The target is the sporulation initiation factor Spo0A C-terminal domain-containing protein from Clostridia.

Target sequence: MEIRTIERLIRSLGIGATYRGYRYLCYGINLCLSDEEYLLSISKLLYPTIAKEYNTTLSSVERDIRTVVQVCWDKGNKSLLQDIALHPLQNKPTASEFLDIVVAYIQHTSDINSTI

Starting minibinder sequence: VSEEEIEERARVRYALFYLRRYVKRAERHPSPNRARKVSYMINYLYKYMEAAGVPGAEEIAERLQRALKRGDYAEAIERILRGIEEELQ

Folding the sequences together gives this model.
């Protein structure tokens, strides 16, 4: 999956590129697309891997990703997030839930548009 | 087939894709929590099938729930899901 496709979707959700969490989120989504274990073990695998890549701490990655999820929910395109989720979102999703929703959508749309 | 009908069928296909994700996770790492998640997602597949006018949506959902309870996730559930996809073509 191309990183530009991930970035376009994240911006469409209302998460601006000036947030530190934007880069962490986009990189993290790309990891989850390459290996589902990142998605199933975000605290043990995903966040430490992001922290290593960007020379920062696990707690900083967690906080910055949580912030951009909050941005999407409060000020961003909550309507789009709801449209790509398969179930009602009564409350702001956790970082894990947010990642799962976005990864599933990208995987599904890639399957539809897969090259022949 | 109307534009609305095409969109509703596309939502069923997306729901099938999403359910397969949870079925594969439950097969690889069986647990009561993962089984409950699969059951939950079967209910949403049912709602989307009904909205799209898929024949026998309730019976299909019941068959999926029974297969899940028997622990026949990978084989029985996948066979049913393929049948739904063929119906949507």

Nothing here rests on measurement: every structure and every effect on binding is a computed prediction.

## R28K + Y48M

What happens when the starting binder takes R28K in helix 1 and Y48M in helix 2?

Predicted affinity falls, so the starting design remains the running best. Binder Arg28 originally forms salt bridges with target Glu36 and Glu37, while binder Tyr48 rests against target Leu86 and hydrogen-bonds to its backbone. The variant cannot be placed reliably on the target, so its contacts are unknown, and the loss cannot be assigned to either substitution.

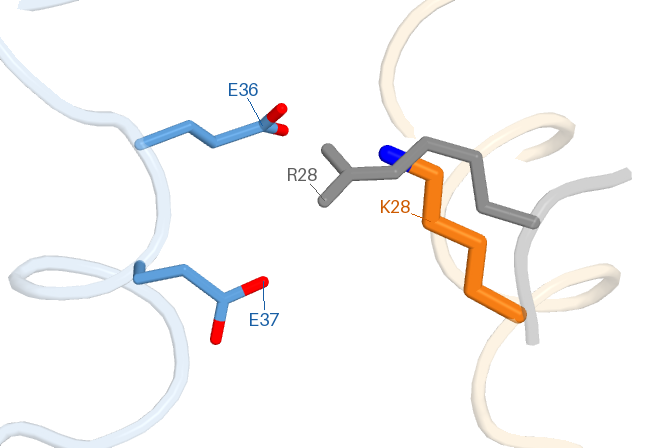
R28K beside target Glu36 and Glu37, with the old side chain in gray, the new one in orange and target residues in blue. These views use one predicted model apiece and draw its polar contacts as dashes; the text counts only contacts that most of the models share.

## Y18L + Y40N

How does the binder fare with Y18L in helix 1 and Y40N in helix 2?

Predicted binding is much stronger, and this variant becomes the running best. Binder Tyr18 lies against target Leu86 and Ala104, whereas the smaller Leu18 keeps only the Leu86 contact. Binder position 40 has no lasting contact before or after, and binder Tyr22 loses its hydrogen bond to target Asp100. Leucine may fit the nonpolar patch more comfortably, but the contacts do not explain so large a gain, and neither substitution is tested alone.

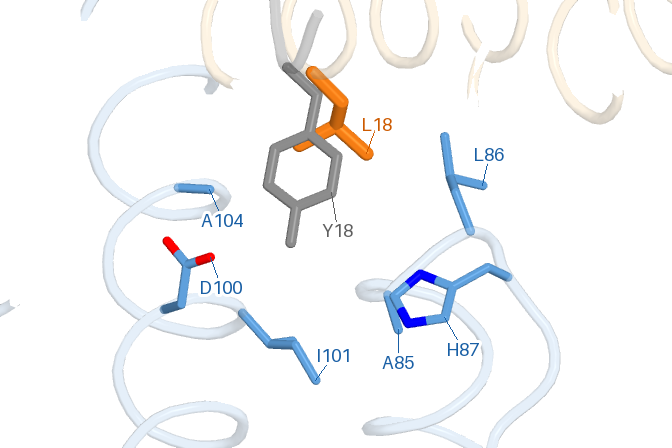
Y18L among target residues including Leu86, Asp100 and Ala104.

## R25Y

What does R25Y do by placing an aromatic ring in helix 1?

The variant scores below the running best and is dropped. Binder Arg25 pairs with the negative charges of target Glu36 and Asp100 and leans on target Leu40. Tyrosine trades the salt bridges for packing against target Leu39 and Leu40. Elsewhere, binder Lys24 pairs with target Glu36 and binder His29 meets target Leu40, but binder Tyr14 stops packing against target Ile84. The rigid ring may disturb how the helix sits.

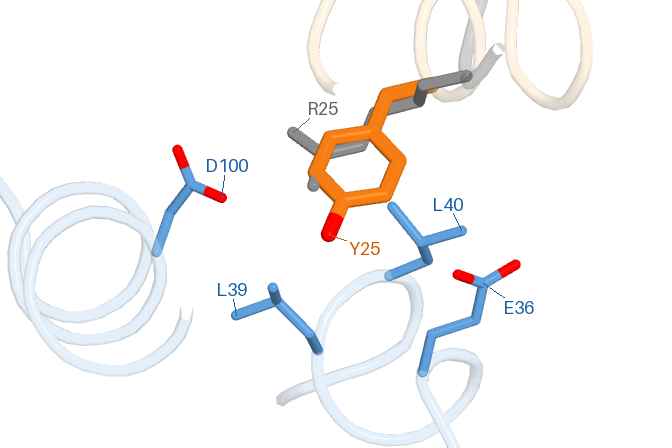
R25Y with target Glu36, Leu39, Leu40 and Asp100.

## R25E

And if R25E reverses the charge at the same position?

Predicted affinity falls sharply, and the running best keeps its arginine. The salt bridges to target Glu36 and Asp100 disappear, as does the contact with target Leu40. Binder Glu25 instead puts a negative charge close to target Asp100, and repulsion between these carboxylates is a likely cause.

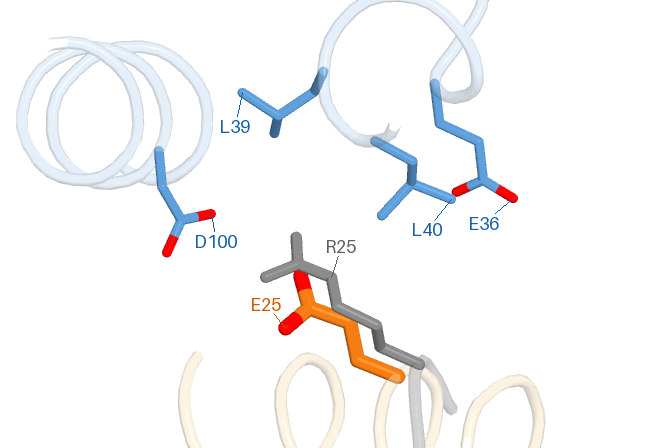
R25E with target Glu36, Leu39, Leu40 and Asp100.

## Y48W

Does a larger ring in helix 2, from Y48W, make a difference?

Predicted affinity is about the same, so the substitution is not kept. In this comparison, tyrosine and tryptophan at binder position 48 both lie against target Leu86. The extra ring surface finds no new partner, which may be why it adds nothing.

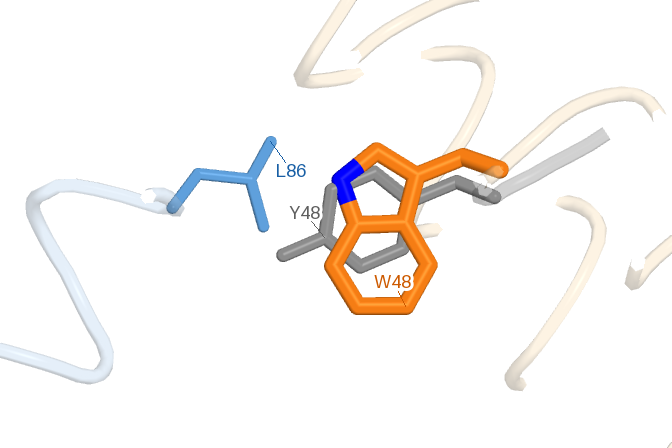
Y48W next to target Leu86.

## A15M

What comes of lengthening a small helix 1 side chain with A15M?

The variant scores level with the running best, which retains Ala15. Alanine only grazes target Leu86, while methionine reaches far enough to pack against it, and binder Tyr22 regains its hydrogen bond to target Asp100. These added contacts look favorable, yet bring no clear predicted benefit.

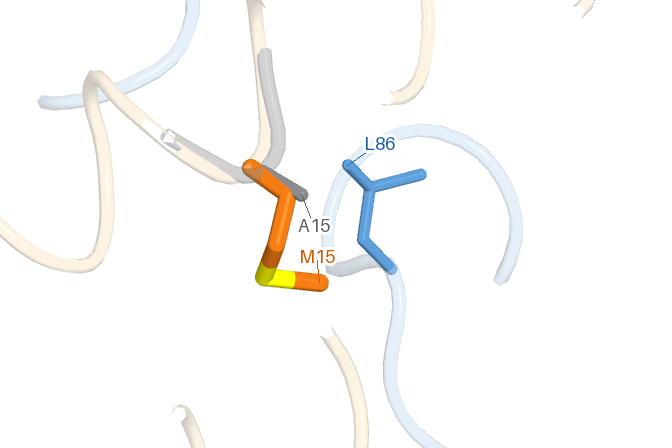
A15M next to target Leu86.

## Y14F + L18M

How do the conservative helix 1 substitutions Y14F + L18M turn out?

Predicted binding is much weaker, and neither is carried forward. Binder Tyr14 hydrogen-bonds to the backbone of target Ile84 and nestles among target Ile84, Leu86, Tyr105 and His108. Phenylalanine, lacking the hydroxyl, loses both the bond and the packing with Ile84 but keeps the rest. Binder Met18 retains leucine's contact with target Leu86 and also reaches target Ala104. The missing hydrogen bond is a plausible cause, though methionine could contribute too.

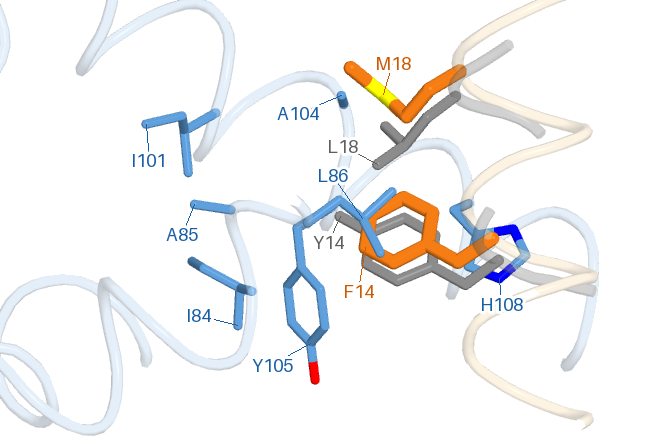
Y14F + L18M among target residues including Ile84, Leu86, Ala104, Tyr105 and His108.

## M41N

What follows when M41N puts a short polar side chain in helix 2?

Predicted affinity rises, making this the new running best. Binder Met41 only brushes target Leu86, and Asn41 has no persistent target contact. Elsewhere, binder Tyr22 now hydrogen-bonds to target Asp100 and packs against it, while binder Tyr44 loses touch with target Pro88. The benefit therefore seems indirect, perhaps reflecting a change in how nearby side chains settle.

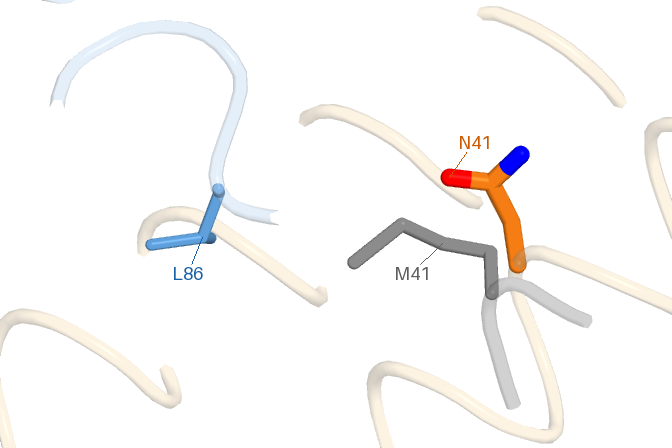
M41N near target Leu86.

## Y48H + A67V

What is the effect of Y48H in helix 2 together with A67V in helix 3?

Predicted affinity is higher, and both substitutions join the running best. Like the tyrosine before it, binder His48 sits against target Leu86 and hydrogen-bonds to its backbone, doing the same job with a smaller ring. Binder position 67 makes no regular target contact as alanine or valine. The contacts thus leave the gain unexplained, and neither substitution can take sole credit.

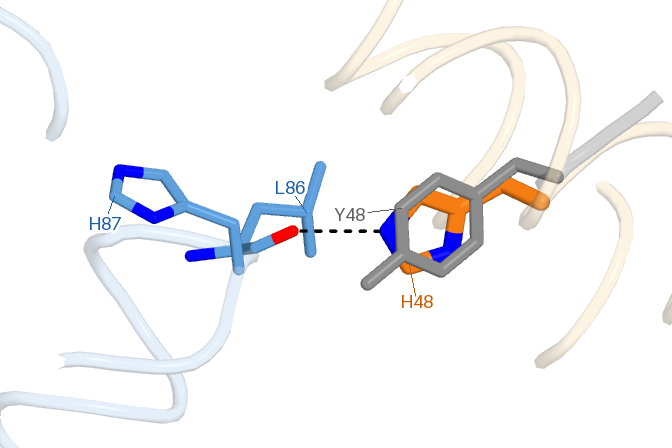
Y48H beside target Leu86 and His87.

## R25E + R28Q

How does helix 1 respond to exchanging arginines through R25E + R28Q?

The variant scores far below the running best and is set aside. Binder Glu25 still touches target Leu40, but gives up the salt bridges to target Glu36 and Asp100 and brings a like charge near Asp100. Binder Gln28 only skims target Glu36, where Arg28 forms a salt bridge. A new pairing of binder Lys37 with target Asp100 does not make up the difference. The result echoes R25E alone, leaving the share of R28Q uncertain.

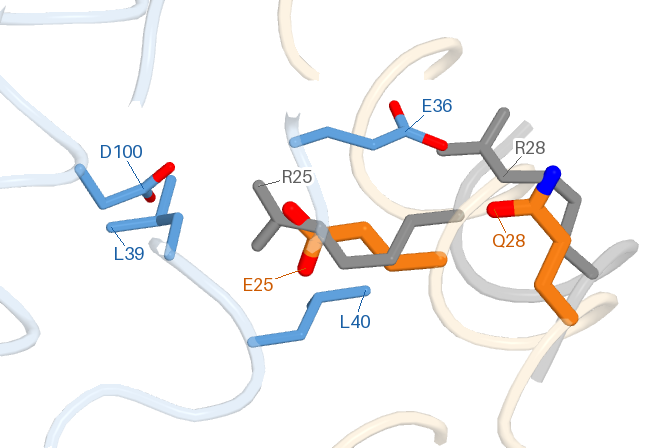
R25E + R28Q with target Glu36, Leu39, Leu40 and Asp100.

## R25L

What about R25L, which makes this helix 1 position aliphatic?

Predicted binding is essentially unchanged, and the binder keeps Arg25. Leucine packs against target Glu36, replacing arginine's salt bridges and its contact with target Leu40. Binder His29 gains a hydrogen bond to target Glu36, while binder Phe17 parts from target Ala104. The salt bridges at this position thus appear dispensable, which suggests that glutamate suffers mainly from its charge and tyrosine from its bulk or shape.

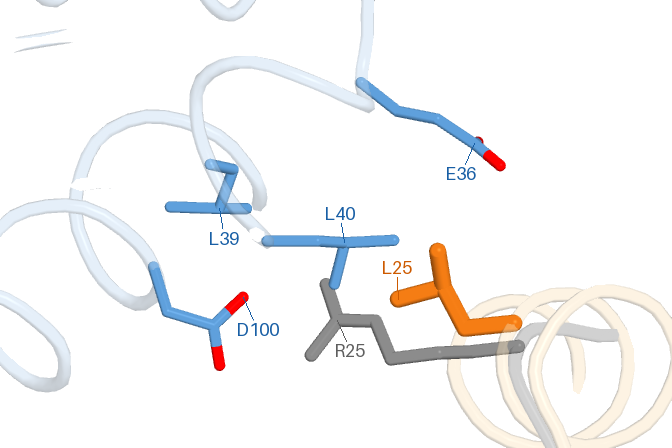
R25L with target Glu36, Leu39, Leu40 and Asp100.

## E4L + E86R

Does it matter if the binder exchanges glutamates through E4L in helix 1 and E86R in helix 4?

Predicted affinity holds steady, and the running best stays as it is. Neither position engages the target consistently, before or after. The pair makes the binder's net charge more positive, but charge placed away from the interface seems to count for little here.

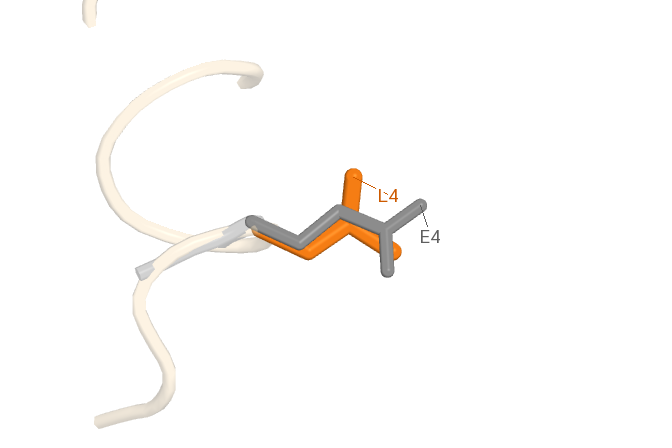
E4L, with no target residue close enough to be drawn.

## H29K + E50L

Where do H29K, in the loop after helix 1, and E50L, in helix 2, leave the binder?

It scores about even with the running best, so neither is adopted. Binder His29 hydrogen-bonds to target Glu37 and touches target Leu40, while Lys29 finds no stable partner. Binder position 50 has none in either form. Meanwhile, binder Arg28 gains a salt bridge to target Glu37, which may offset the loss of the histidine's contacts.

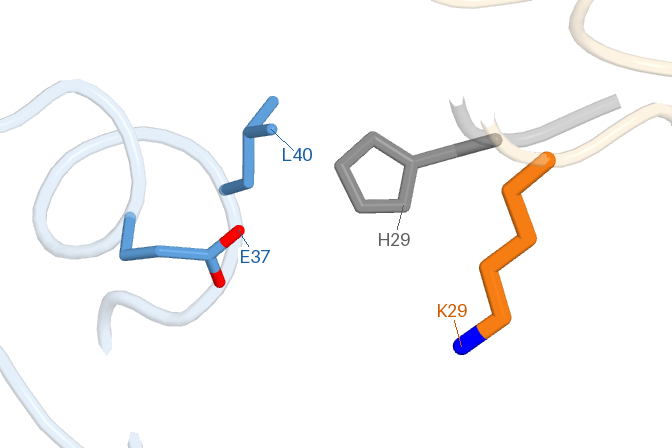
H29K near target Glu37 and Leu40.

## E86R

What does E86R do in helix 4 by itself?

Predicted affinity stays much the same, and the substitution is left out. Neither glutamate nor arginine at binder position 86 makes a sustained target contact. Unlike the charge reversal at binder position 25, this one apparently has no target charge near enough to matter.

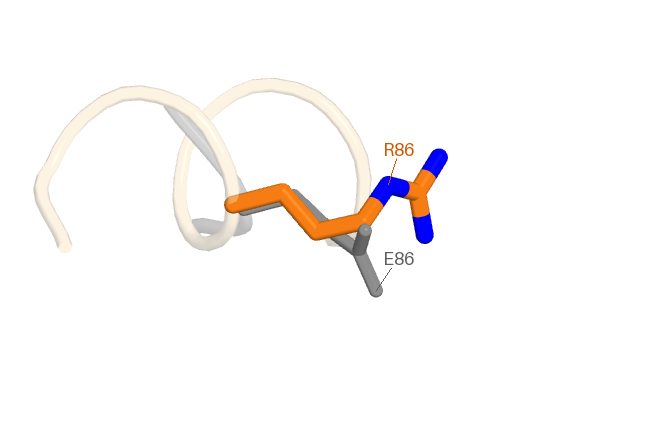
E86R, with no target residue near enough to appear.

## A15G + I80V

How does trimming side chains with A15G in helix 1 and I80V in helix 4 play out?

Predicted binding is comparable to that of the running best, which is retained. Glycine at binder position 15, like alanine, has only a glancing contact with target Leu86, and binder position 80 has no settled contact either way. Since methionine is also neutral at position 15, side-chain size there seems to matter little.

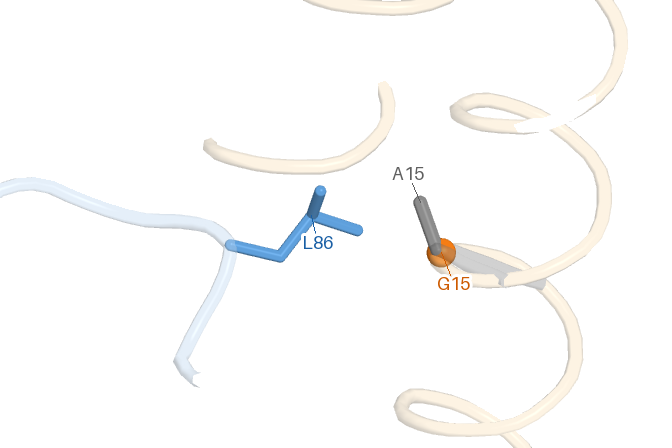
A15G near target Leu86.

## Y14S + Y22A

What if Y14S + Y22A swaps tyrosines in helix 1 for small residues?

Predicted affinity is far lower, and the variant is discarded. In the running best, binder Tyr14 bonds to the backbone of target Ile84 and fills the space by target Leu86, Tyr105 and His108, while binder Tyr22 packs and hydrogen-bonds with target Asp100. No trustworthy bound arrangement emerges for the variant. Losing so much ring surface and hydrogen bonding plausibly undermines the interface, but the substitutions cannot be judged separately.

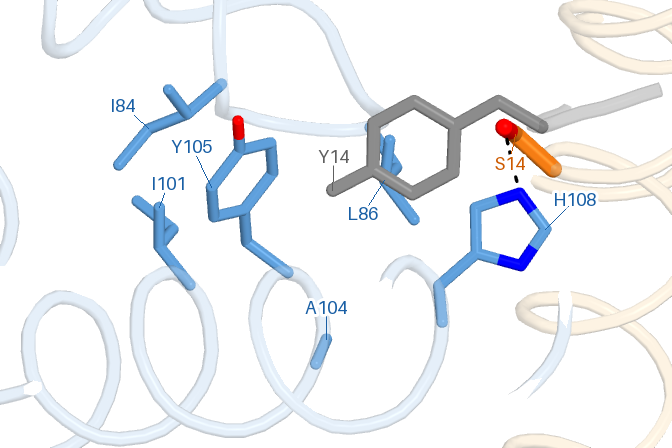
Y14S among target residues including Ile84, Leu86, Tyr105 and His108.

## K24R + Y44H

What results from K24R in helix 1 combined with Y44H in helix 2?

The variant scores on a par with the running best and is not taken up. Binder His44 lies against target His87, as Tyr44 does, suggesting that either ring can serve. Binder position 24 stays positively charged and without a steady partner on the target.

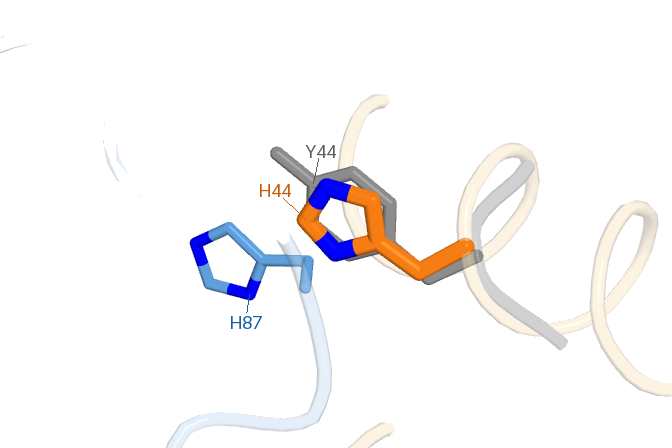
Y44H beside target His87.

## K24R

How does K24R behave on its own?

Predicted affinity shows no real change, so the running best keeps Lys24. Arginine offers longer reach and more hydrogen-bond donors than lysine, but neither holds a target contact from this spot on helix 1. The result also supports reading Y44H as neutral in the previous variant.

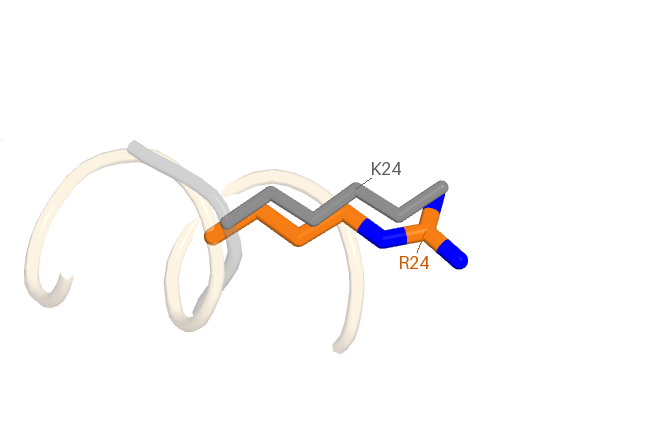
K24R, with no target residue within drawing range.

## F17N

What happens when F17N replaces a helix 1 ring with a small amide?

Predicted affinity falls steeply, and the binder keeps Phe17. That ring covers target Ala104, Gln107 and His108, whereas Asn17 makes no lasting contact, and the binder shifts on the target. Binder Leu18, Arg21 and Tyr22 lose their packing against target Leu86, Ala104 and Asp100, respectively. Binder Tyr14 now meets target Ala104, and binder Arg21 reaches target Glu36 and Leu39, without restoring predicted binding. The ring probably helps seat the whole helix.

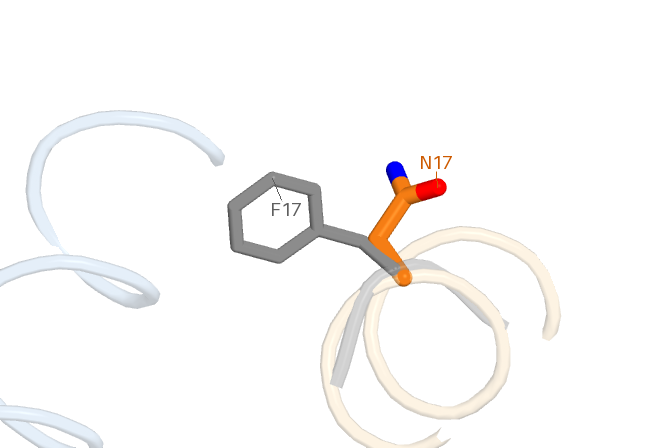
F17N, with the old binder laid onto the new pose and no target residue close enough to be drawn.

## The best design

Which design comes out ahead?

It carries Y18L + Y40N + M41N + Y48H + A67V. Its predicted binding is much stronger than that of the starting design, and its interface is modelled with confidence.

Final sequence: VSEEEIEERARVRYALFLLRRYVKRAERHPSPNRARKVSNNINYLYKHMEAAGVPGAEEIAERLQRVLKRGDYAEAIERILRGIEEELQ

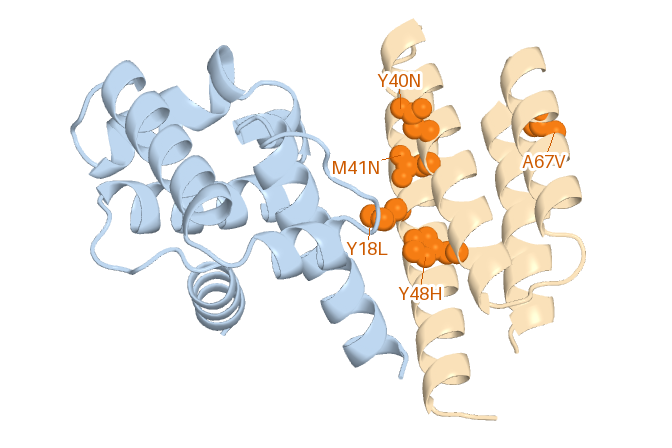
The whole final complex, with the target in pale blue, the binder in pale orange and the side chains that differ from the start as orange spheres.

## What the target wants

Which features of a binder do the predictions favor?

They favor aromatic anchors on helix 1. Binder Tyr14 combines broad packing with a hydrogen bond to the backbone of target Ile84, and both variants that replace it score far lower, although each carries another substitution. Binder position 17 appears to need a large nonpolar side chain, such as phenylalanine, against target Ala104, Gln107 and His108.

Around target Leu86, the favored design places binder Arg11, Leu18 and His48, whose ring also hydrogen-bonds to the target backbone. Tyrosine or histidine at binder position 44 suits target His87. Asparagine is preferred to methionine at binder position 41, apparently for indirect reasons.

The target's acidic patch is met by positive and polar side chains. Binder Arg21 and Tyr22 engage target Asp100, binder Arg25 spans target Glu36 and Asp100, and binder Arg28 and His29 reach target Glu36 and Glu37, respectively. Leucine does about as well as arginine at binder position 25.

The predictions argue against glutamate or tyrosine at binder position 25, a small polar residue at 17 and, less certainly, any loss of the ring or hydroxyl at 14. They show little to gain from extra bulk at binder positions 15 and 48, or from changing charges away from the interface.